# Interface swaps in a nanobody against YhcF

The target is YhcF, a GntR-family DNA-binding transcriptional regulator from Eubacteriales.

Target sequence: MDFDNTVPIYLQVIRQIKSDLIQGNLQLGEKMLSTRELAIMYQINPNTASRIYKELELEGICFTKRGLGTYVTEDQNVLITIKEEMADTAITQFVESMKSIGFTKEDVVRLVEQHY

Starting nanobody, numbered sequentially along the chain: QVQLVESGGGLAKPGGSLRLSCVATGTIYKILVMGWYRQAPGKDRELVAEINRFGNADYADSVKGRFTISRDDAKNAVYLQMSDLKSEDTAVYYCNIITRIPSSDFPDHDEYWGQGTRVTVSS

Backbone model:
């Protein structure tokens, strides 16, 4: 994975994990990599890998079963919520960008219709 | 600023029940996790129970099957129903919440603690 130097590495890995979940590359109830395995996979230090999993647990995306490892939630409502939150973030950033260069709401809607 | 107000503590006999309540007030964006911790005299503070925004709860082994955590997001409240109380449950119980802070670039959290409510279980 190629990292953007302007964004903290742990956030980029979190976004990739969420994308994998939404796309079905990571399944509900699946056992996730250990923190060591995650660190090796993304070439990050163990503290960063631990921070990633702590963040995902706070958001309710995964949980740790003591002695068994870290698992993706089995709750499909989590998938729906994460997809909606990622979409809201993208739309907010898009709208702010369009406003900053002077487009009106009507102009933005027309542009979106043209590109879908 | 967020403030947590606990209530419901007190004296109970072994085998008895208590219900702890905690209400969060102030400007709150999103509450990710709500929980109860306890600290007995001379001991470190330990997690008792926590519940995430999807209703999934986790409990310390010592309280499984006896305590039930729940949350009411409309009231920004968390509850701990304590049943089959034992002398080992004697402690000060602290409400804890973890909230998300709005951020354009990074997810940030704040953590807030209540002042505690005392639970005493004695024969």
């Amino acid at each position: 994975m190629d990292f953007d130097n302007t964004v903290p590495i742990y956030l980029q890995v979190i976004r990739q994990i969420k994308s994998d979940l939404i796309q079905g590359n990571l399944q509900l109830g699946e056992k996730m990599l250990s923190t060591r395995e995650l660190a090796i996979m993304y070439q990050i230090n163990p503290n960063t890998a631990s921070r990633i999993y702590k963040e995902l647990e706070l958001e309710g995306i995964c949980f740790t079963k003591r002695g068994l490892g870290t698992y993706v939630t089995e709750d499909q409502n989590v998938l729906i919520t994460i997809k909606e939150e990622m979409a809201d973030t993208a739309i907010t950033q898009f709208v702010e960008s369009m406003k900053s260069i002077g487009f009106t709401k009507e102009d933005v809607v027309r542009l979106v219709e043209q590109h879908y | 600023q967020v403030q947590l107000v606990e209530s419901g503590g007190g004296l109970a006999k072994p085998g008895g029940s208590l219900r702890l309540s905690c209400v969060a007030t102030g400007t709150i964006y999103k509450i990710l996790v709500m929980g109860w911790y306890r600290q007995a005299p001379g001991k470190d503070r330990e997690l008792v129970a926590e519940i995430n925004r999807f209703g999934n709860a986790d409990y310390a082994d010592s309280v499984k099957g006896r305590f039930t955590i729940s949350r009411d997001d409309a009231k920004n409240a968390v509850y701990l129903q304590m049943s089959d109380l034992k002398s080992e449950d004697t402690a000060v119980y602290y409400c804890n919440i973890i909230t998300r802070i709005p951020s354009s670039d990074f997810p940030d959290h704040d953590e807030y603690w209540g002042q505690g409510t005392r639970v005493t279980v004695s024969s």

All structures and binding effects described here are model predictions, not experimental findings.

## K30S/F54L/F106W

The first mutant, K30S/F54L/F106W, was predicted to bind far more loosely than the starting design. Binder Lys30 in CDR1 had formed a salt bridge with target Glu85. Phe54 in CDR2 had rested against the target's Gly60, Val78 and Thr81, and Phe106 in CDR3 against its Pro8 and Leu11. The mutant could not be placed reliably, so no single swap could be blamed.

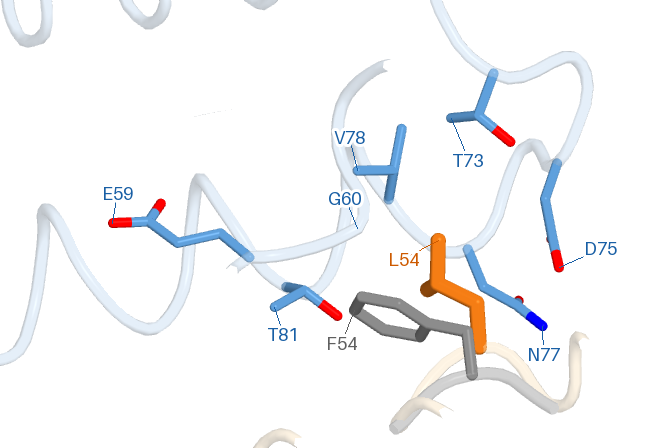
F54L near target Gly60, Val78 and Thr81, with the old side chain gray, the new one orange and target residues blue. These views use one predicted model apiece and draw its polar contacts as dashes; a bond that most other predictions lack is treated as absent in the text.

## L32V/F106W/P107Y

For binding, L32V/F106W/P107Y was expected to be far inferior to the running best, still the starting design. Binder Leu32 in CDR1 had leaned on target Leu58, and Pro107 in CDR3 on target Leu11 and Glu55. No dependable complex emerged. Placing larger rings at both 106 and 107 may have crowded the Leu11 patch.

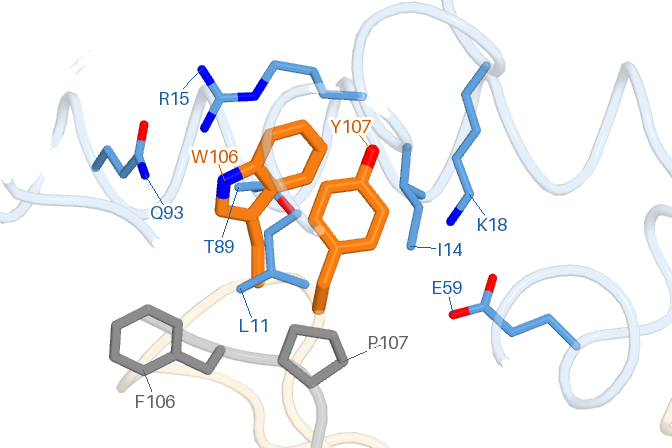
P107Y and F106W near target Leu11, Arg15 and Glu59.

## F54K/R100N

With F54K/R100N came a steep decline in predicted binding, and the binding mode became uncertain. Lysine put a charge where Phe54 had covered a largely nonpolar surface. Asparagine lacked the charge and reach that had let CDR3's Arg100 pair with target Glu59. Either could have been costly.

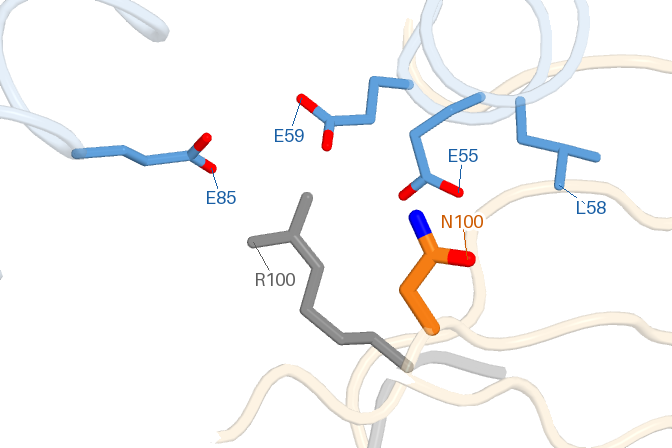
R100N laid onto the earlier pose, near target Glu55, Leu58, Glu59 and Glu85.

## R53N/I98W/P107A

The R53N/I98W/P107A mutant probably bound much less strongly, as the model found no convincing fit. Binder Arg53 in CDR2 had bridged to target Glu85 and hydrogen-bonded to the Glu59 backbone, while Ile98 in CDR3 had sat against target Leu58. The swaps removed a charge, added bulk at 98 and gave up proline's stiffness.

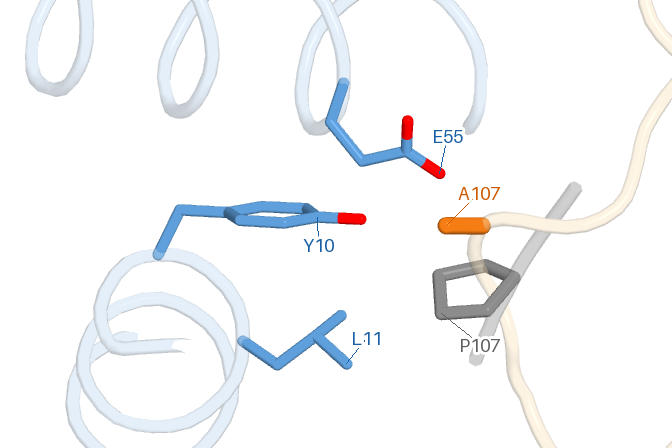
P107A laid onto the earlier pose, near target Tyr10, Leu11 and Glu55.

## R53S/F54I/P107L

R53S/F54I/P107L seemed to diminish predicted affinity greatly, leaving no trustworthy pose. Serine could hardly reach target Glu85 as Arg53 had. The other swaps kept hydrophobic character but replaced rings with branched chains, which suggests that hydrophobicity alone may not suffice.

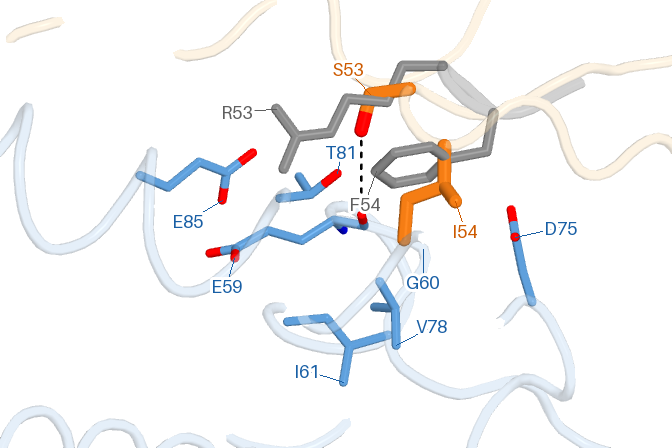
F54I and R53S near target Glu59, Gly60, Val78, Thr81 and Glu85.

## K30L/D105L/H109Y

K30L/D105L/H109Y was predicted to bind more tightly and became the running best. In CDR3, His109 had hydrogen-bonded to target Glu55 and touched Leu58. Tyr109 lay against both and hydrogen-bonded to Glu59, a plausible use of its longer reach. Binder Arg53 also gained a salt bridge to Glu59.

Leu105, also in CDR3, grazed target Leu11 and Arg15, where aspartate had made no lasting contact. Leu30 gave up the Glu85 salt bridge, so that pairing appeared dispensable here. Credit could not be divided among the swaps.

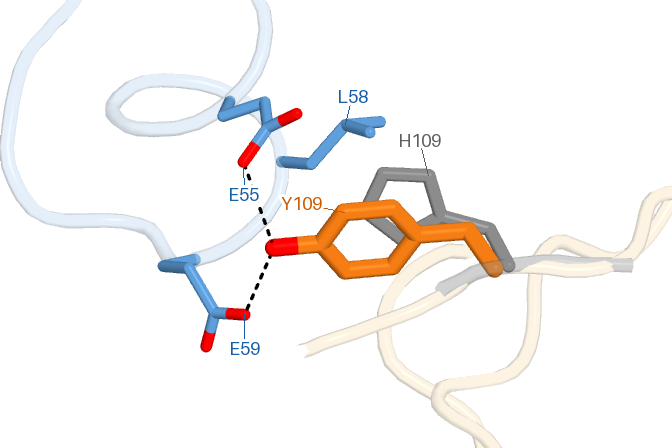
H109Y beside target Glu55, Leu58 and Glu59.

## L32A/R100Y/Y109I

L32A/R100Y/Y109I presumably left the binder far inferior to the new running best, with no credible complex modelled. In that design, binder Leu32 touched target Leu58 and Glu59, and Arg100 paired with Glu59 and Glu85. Together with the loss of the Tyr109 hydroxyl, every swap took something away from Glu59.

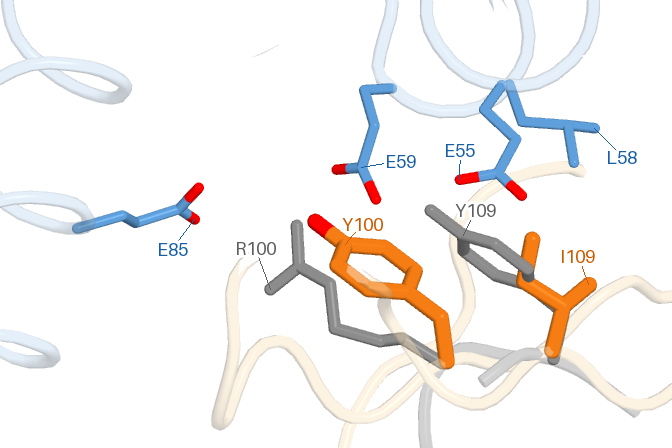
Y109I and R100Y laid onto the earlier pose, near target Glu55, Leu58, Glu59 and Glu85.

## R53I/F54L/S104T

Predicted binding fell sharply with R53I/F54L/S104T, and the nanobody's position was unresolved. Isoleucine could not reproduce Arg53's salt bridges to target Glu59 and Glu85, and the ring at 54 was gone. Ser104 in CDR3 had reached target Gln93 through a backbone hydrogen bond, so I would suspect the CDR2 swaps first.

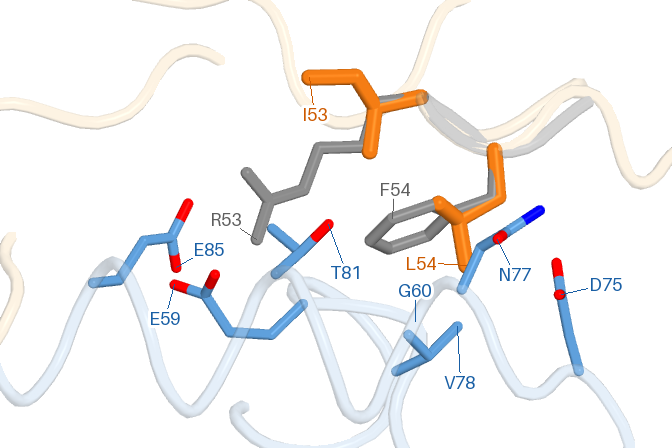
F54L and R53I laid onto the earlier pose, near target Glu59, Gly60, Val78, Thr81 and Glu85.

## R53G/F54Y/Y109D

The R53G/F54Y/Y109D mutant was computed to bind much less strongly and yielded no reliable pose. It removed a positive binder side chain and introduced a negative one where Tyr109 had faced target Glu55 and Glu59, probably inviting repulsion. That company made the conservative F54Y impossible to judge.

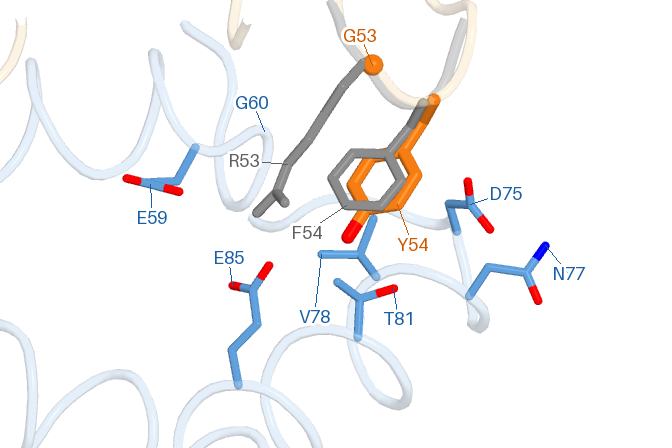
F54Y and R53G laid onto the earlier pose, near target Glu59, Gly60, Val78, Thr81 and Glu85.

## F54I/I98Y

F54I/I98Y appeared to cut modelled affinity severely, and the docking was uncertain. The binder lost its flat ring over target Gly60, Val78 and Thr81 and gained a bulky one at 98, facing Leu58. Since no charge changed, poor shape matching was the likelier cause.

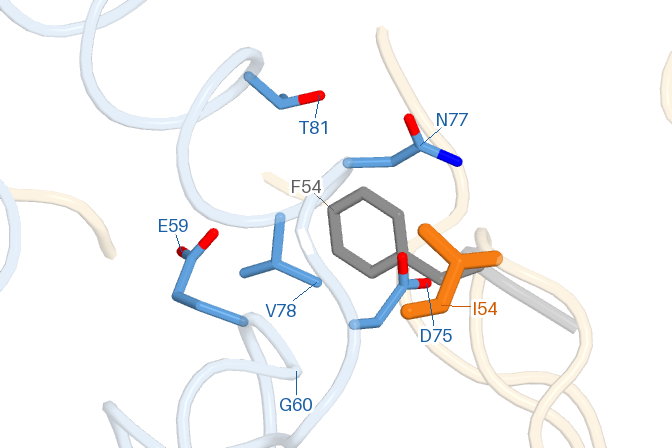
F54I laid onto the earlier pose, near target Gly60, Val78 and Thr81.

## N56R/F106Y

N56R/F106Y came out tighter in the prediction and was carried forward. Arg56 in CDR2 lay against target Phe63, as asparagine had, and Tyr106 kept the contacts with target Pro8 and Leu11. Arginine can stack well on an aromatic ring, but the unchanged partners did not explain the gain.

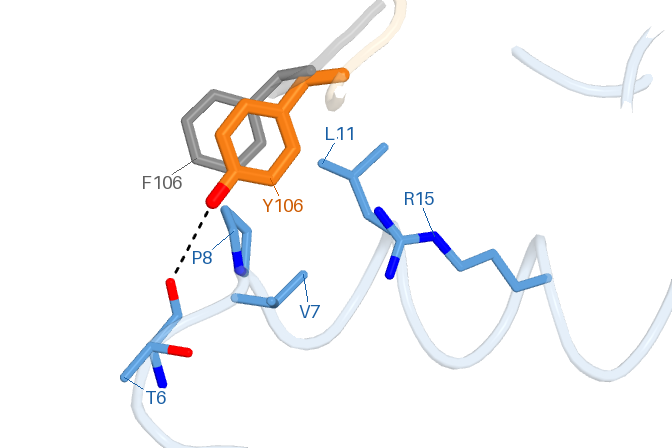
F106Y near target Pro8, Leu11 and Arg15.

## I98V/Y109R

I98V/Y109R was expected to make the binder inferior to the running best. Val98 still touched target Leu58, and Arg109 formed salt bridges with Glu55 and Glu59. However, position 109 no longer covered Leu58, binder Leu32 lost Leu58 and Glu59, and Arg53 lost its hydrogen bond to the Glu59 backbone. The added charge pairing apparently did not repay the looser fit.

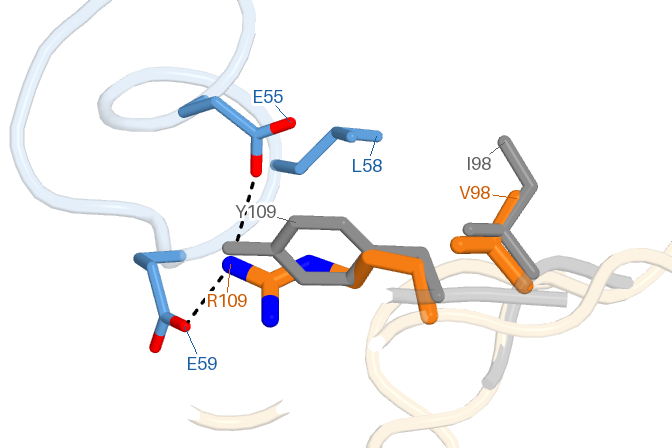
Y109R and I98V beside target Glu55, Leu58 and Glu59.

## N52G/R53N/S104N

N52G/R53N/S104N brought a large predicted decline and no well-defined complex. Binder Asn52 in CDR2 had only brushed target Gly60, and Ser104 had held Gln93 through a backbone bond. Losing Arg53's links to Glu59 and Glu85 looked the most serious, although glycine may also have loosened the loop.

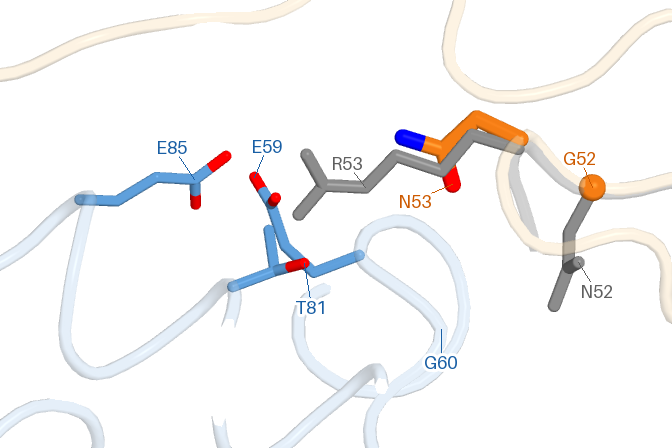
R53N and N52G laid onto the earlier pose, near target Glu59, Gly60 and Glu85.

## N52I/F54L/S104T

The N52I/F54L/S104T mutant probably bound far more weakly, since the model could not settle on a placement. Binder Arg53 was retained, but both its neighbours changed beside target Gly60. Glycine leaves backbone exposed, which a flat phenylalanine may cover better than leucine. The swaps at 52 and 104 could also have contributed.

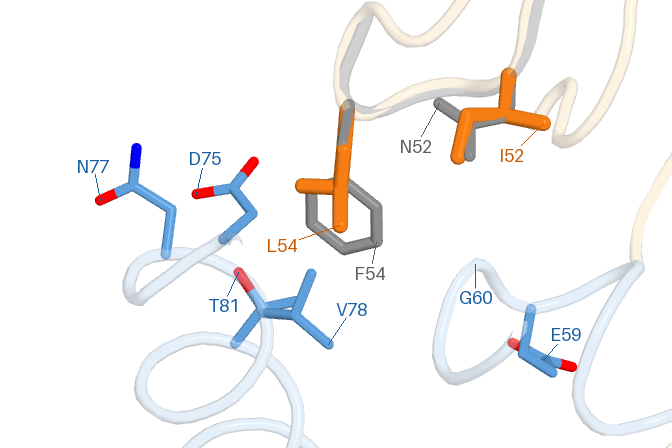
F54L and N52I laid onto the earlier pose, near target Gly60, Val78 and Thr81.

## S104A/L105D/Y109T

S104A/L105D/Y109T seemed to lower computed affinity greatly. Ala104 lost the bond to target Gln93, and Asp105 skimmed Leu11 rather than Arg15. Thr109 only just reached Leu58 and engaged neither Glu55 nor Glu59.

Binder Arg100 gained a salt bridge to Glu55 but lost Glu85, while Leu32 lost its Glu59 contact and Arg53 its Glu59 salt bridge. Removing the tyrosine may have unsettled this whole cluster.

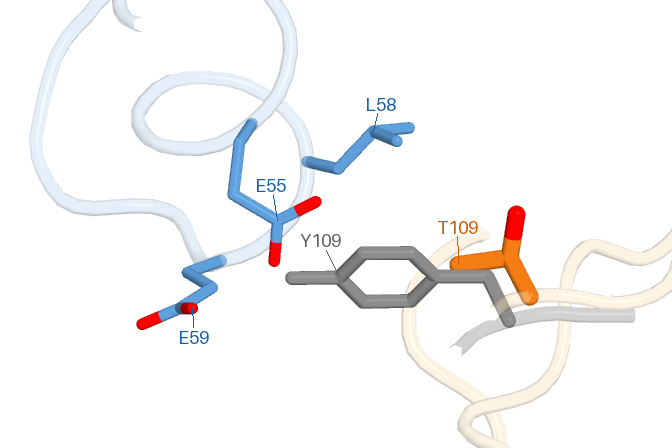
Y109T beside target Glu55, Leu58 and Glu59.

## A57T/I101T/S104L

A57T/I101T/S104L was predicted to bind more tightly and became the running best. Leu104 traded the backbone bond to target Gln93 for packing against Thr89, whose methyl group suits a nonpolar partner. Binder Arg100 also settled against Glu59. Positions 57 in CDR2 and 101 in CDR3 made no persistent target contact before or after, though indirect effects remained possible.

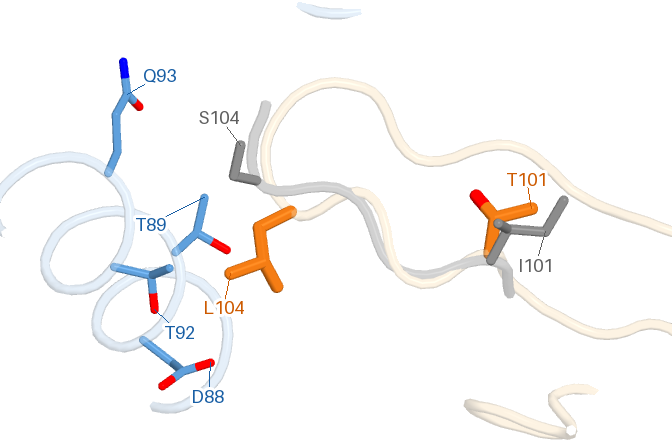
S104L and I101T near target Thr89, Thr92 and Gln93.

## L30V/L32M/F54V

L30V/L32M/F54V presumably made the binder far inferior, as its modelled pose was unreliable. Leu30 had no stable target partner to lose. Methionine, though, altered the shape facing target Leu58 and Glu59, and valine was probably too small to span Gly60, Val78 and Thr81.

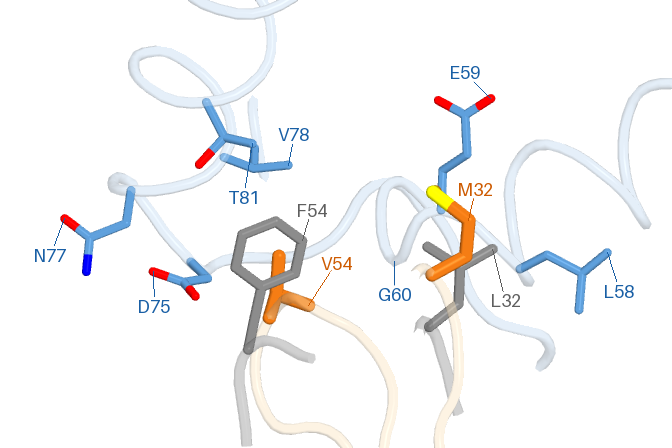
F54V and L32M near target Leu58, Glu59, Gly60, Val78 and Thr81.

## V33H/R100G/Y106R

V33H/R100G/Y106R caused a major drop in predicted binding. Val33 in CDR1 had rested on target Leu58, which histidine scarcely met. Gly100 lost the salt bridges to Glu59 and Glu85, and Arg106 left the nonpolar Pro8 and Leu11.

Binder Leu104 picked up target Arg15, but Leu105 lost a backbone hydrogen bond to it. Leu32's contact and Arg53's salt bridge with Glu59 also disappeared, suggesting widespread loosening.

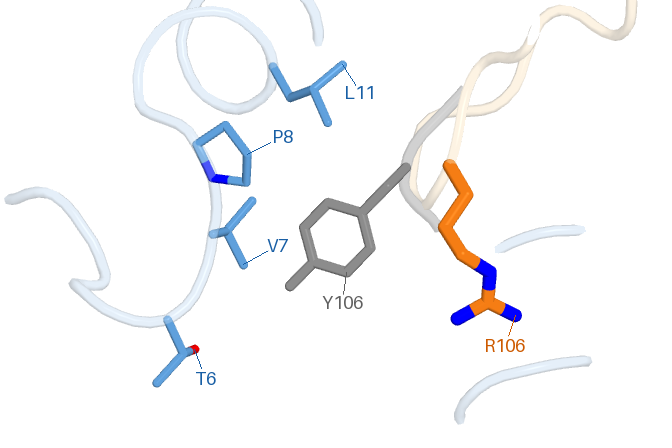
Y106R near target Val7, Pro8 and Leu11.

## I98F/L104V/Y109W

The I98F/L104V/Y109W mutant was expected to bind much less strongly and could not be docked convincingly. Binder positions 98 and 109 both faced target Leu58, so enlarging them together may have overfilled that space. Tryptophan also lacked tyrosine's hydroxyl for Glu59, and valine shortened the reach toward Thr89.

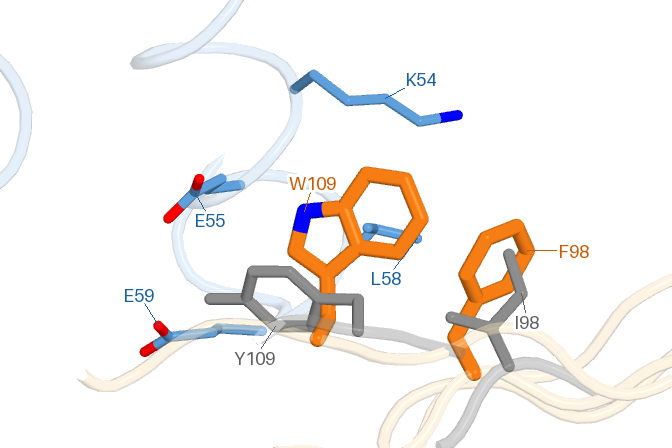
Y109W and I98F laid onto the earlier pose, near target Glu55, Leu58 and Glu59.

## The final design and what YhcF wants

The best design combined K30L/D105L/H109Y, N56R/F106Y and A57T/I101T/S104L. It was predicted to bind far better than the start, with moderate confidence in its interface.

Final sequence: QVQLVESGGGLAKPGGSLRLSCVATGTIYLILVMGWYRQAPGKDRELVAEINRFGRTDYADSVKGRFTISRDDAKNAVYLQMSDLKSEDTAVYYCNIITRTPSLLYPDYDEYWGQGTRVTVSS

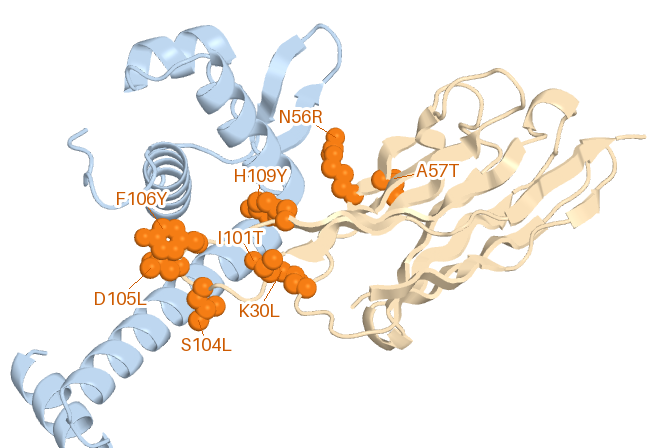
The final complex, with the target pale blue, the binder pale orange and side chains that differ from the start as orange spheres.

Because swaps always came in groups, the preferences at individual positions are inferences. The predictions favor a snug nonpolar collar around target Leu58, made of binder Leu32, Val33, Ile98 and Tyr109, with the tyrosine also hydrogen-bonding to Glu59. Beside it, they favor long, positive side chains, Arg53 and Arg100, for target Glu59 and Glu85, and the flat Phe54 over Gly60, Val78 and Thr81.

At the edges, the favored binder has phenylalanine or tyrosine at 106 for target Pro8 and Leu11, with Pro107 alongside. It also has Arg56 on Phe63, Leu104 on Thr89, and Leu105 by Arg15 and Gln93.

The predictions argue against removing Arg53 or Arg100, replacing Phe54, putting an aromatic ring at 98, or exchanging Tyr109 for a small or charged residue. Above all, they favor pairing with the target's glutamates while keeping the close packing around Leu58.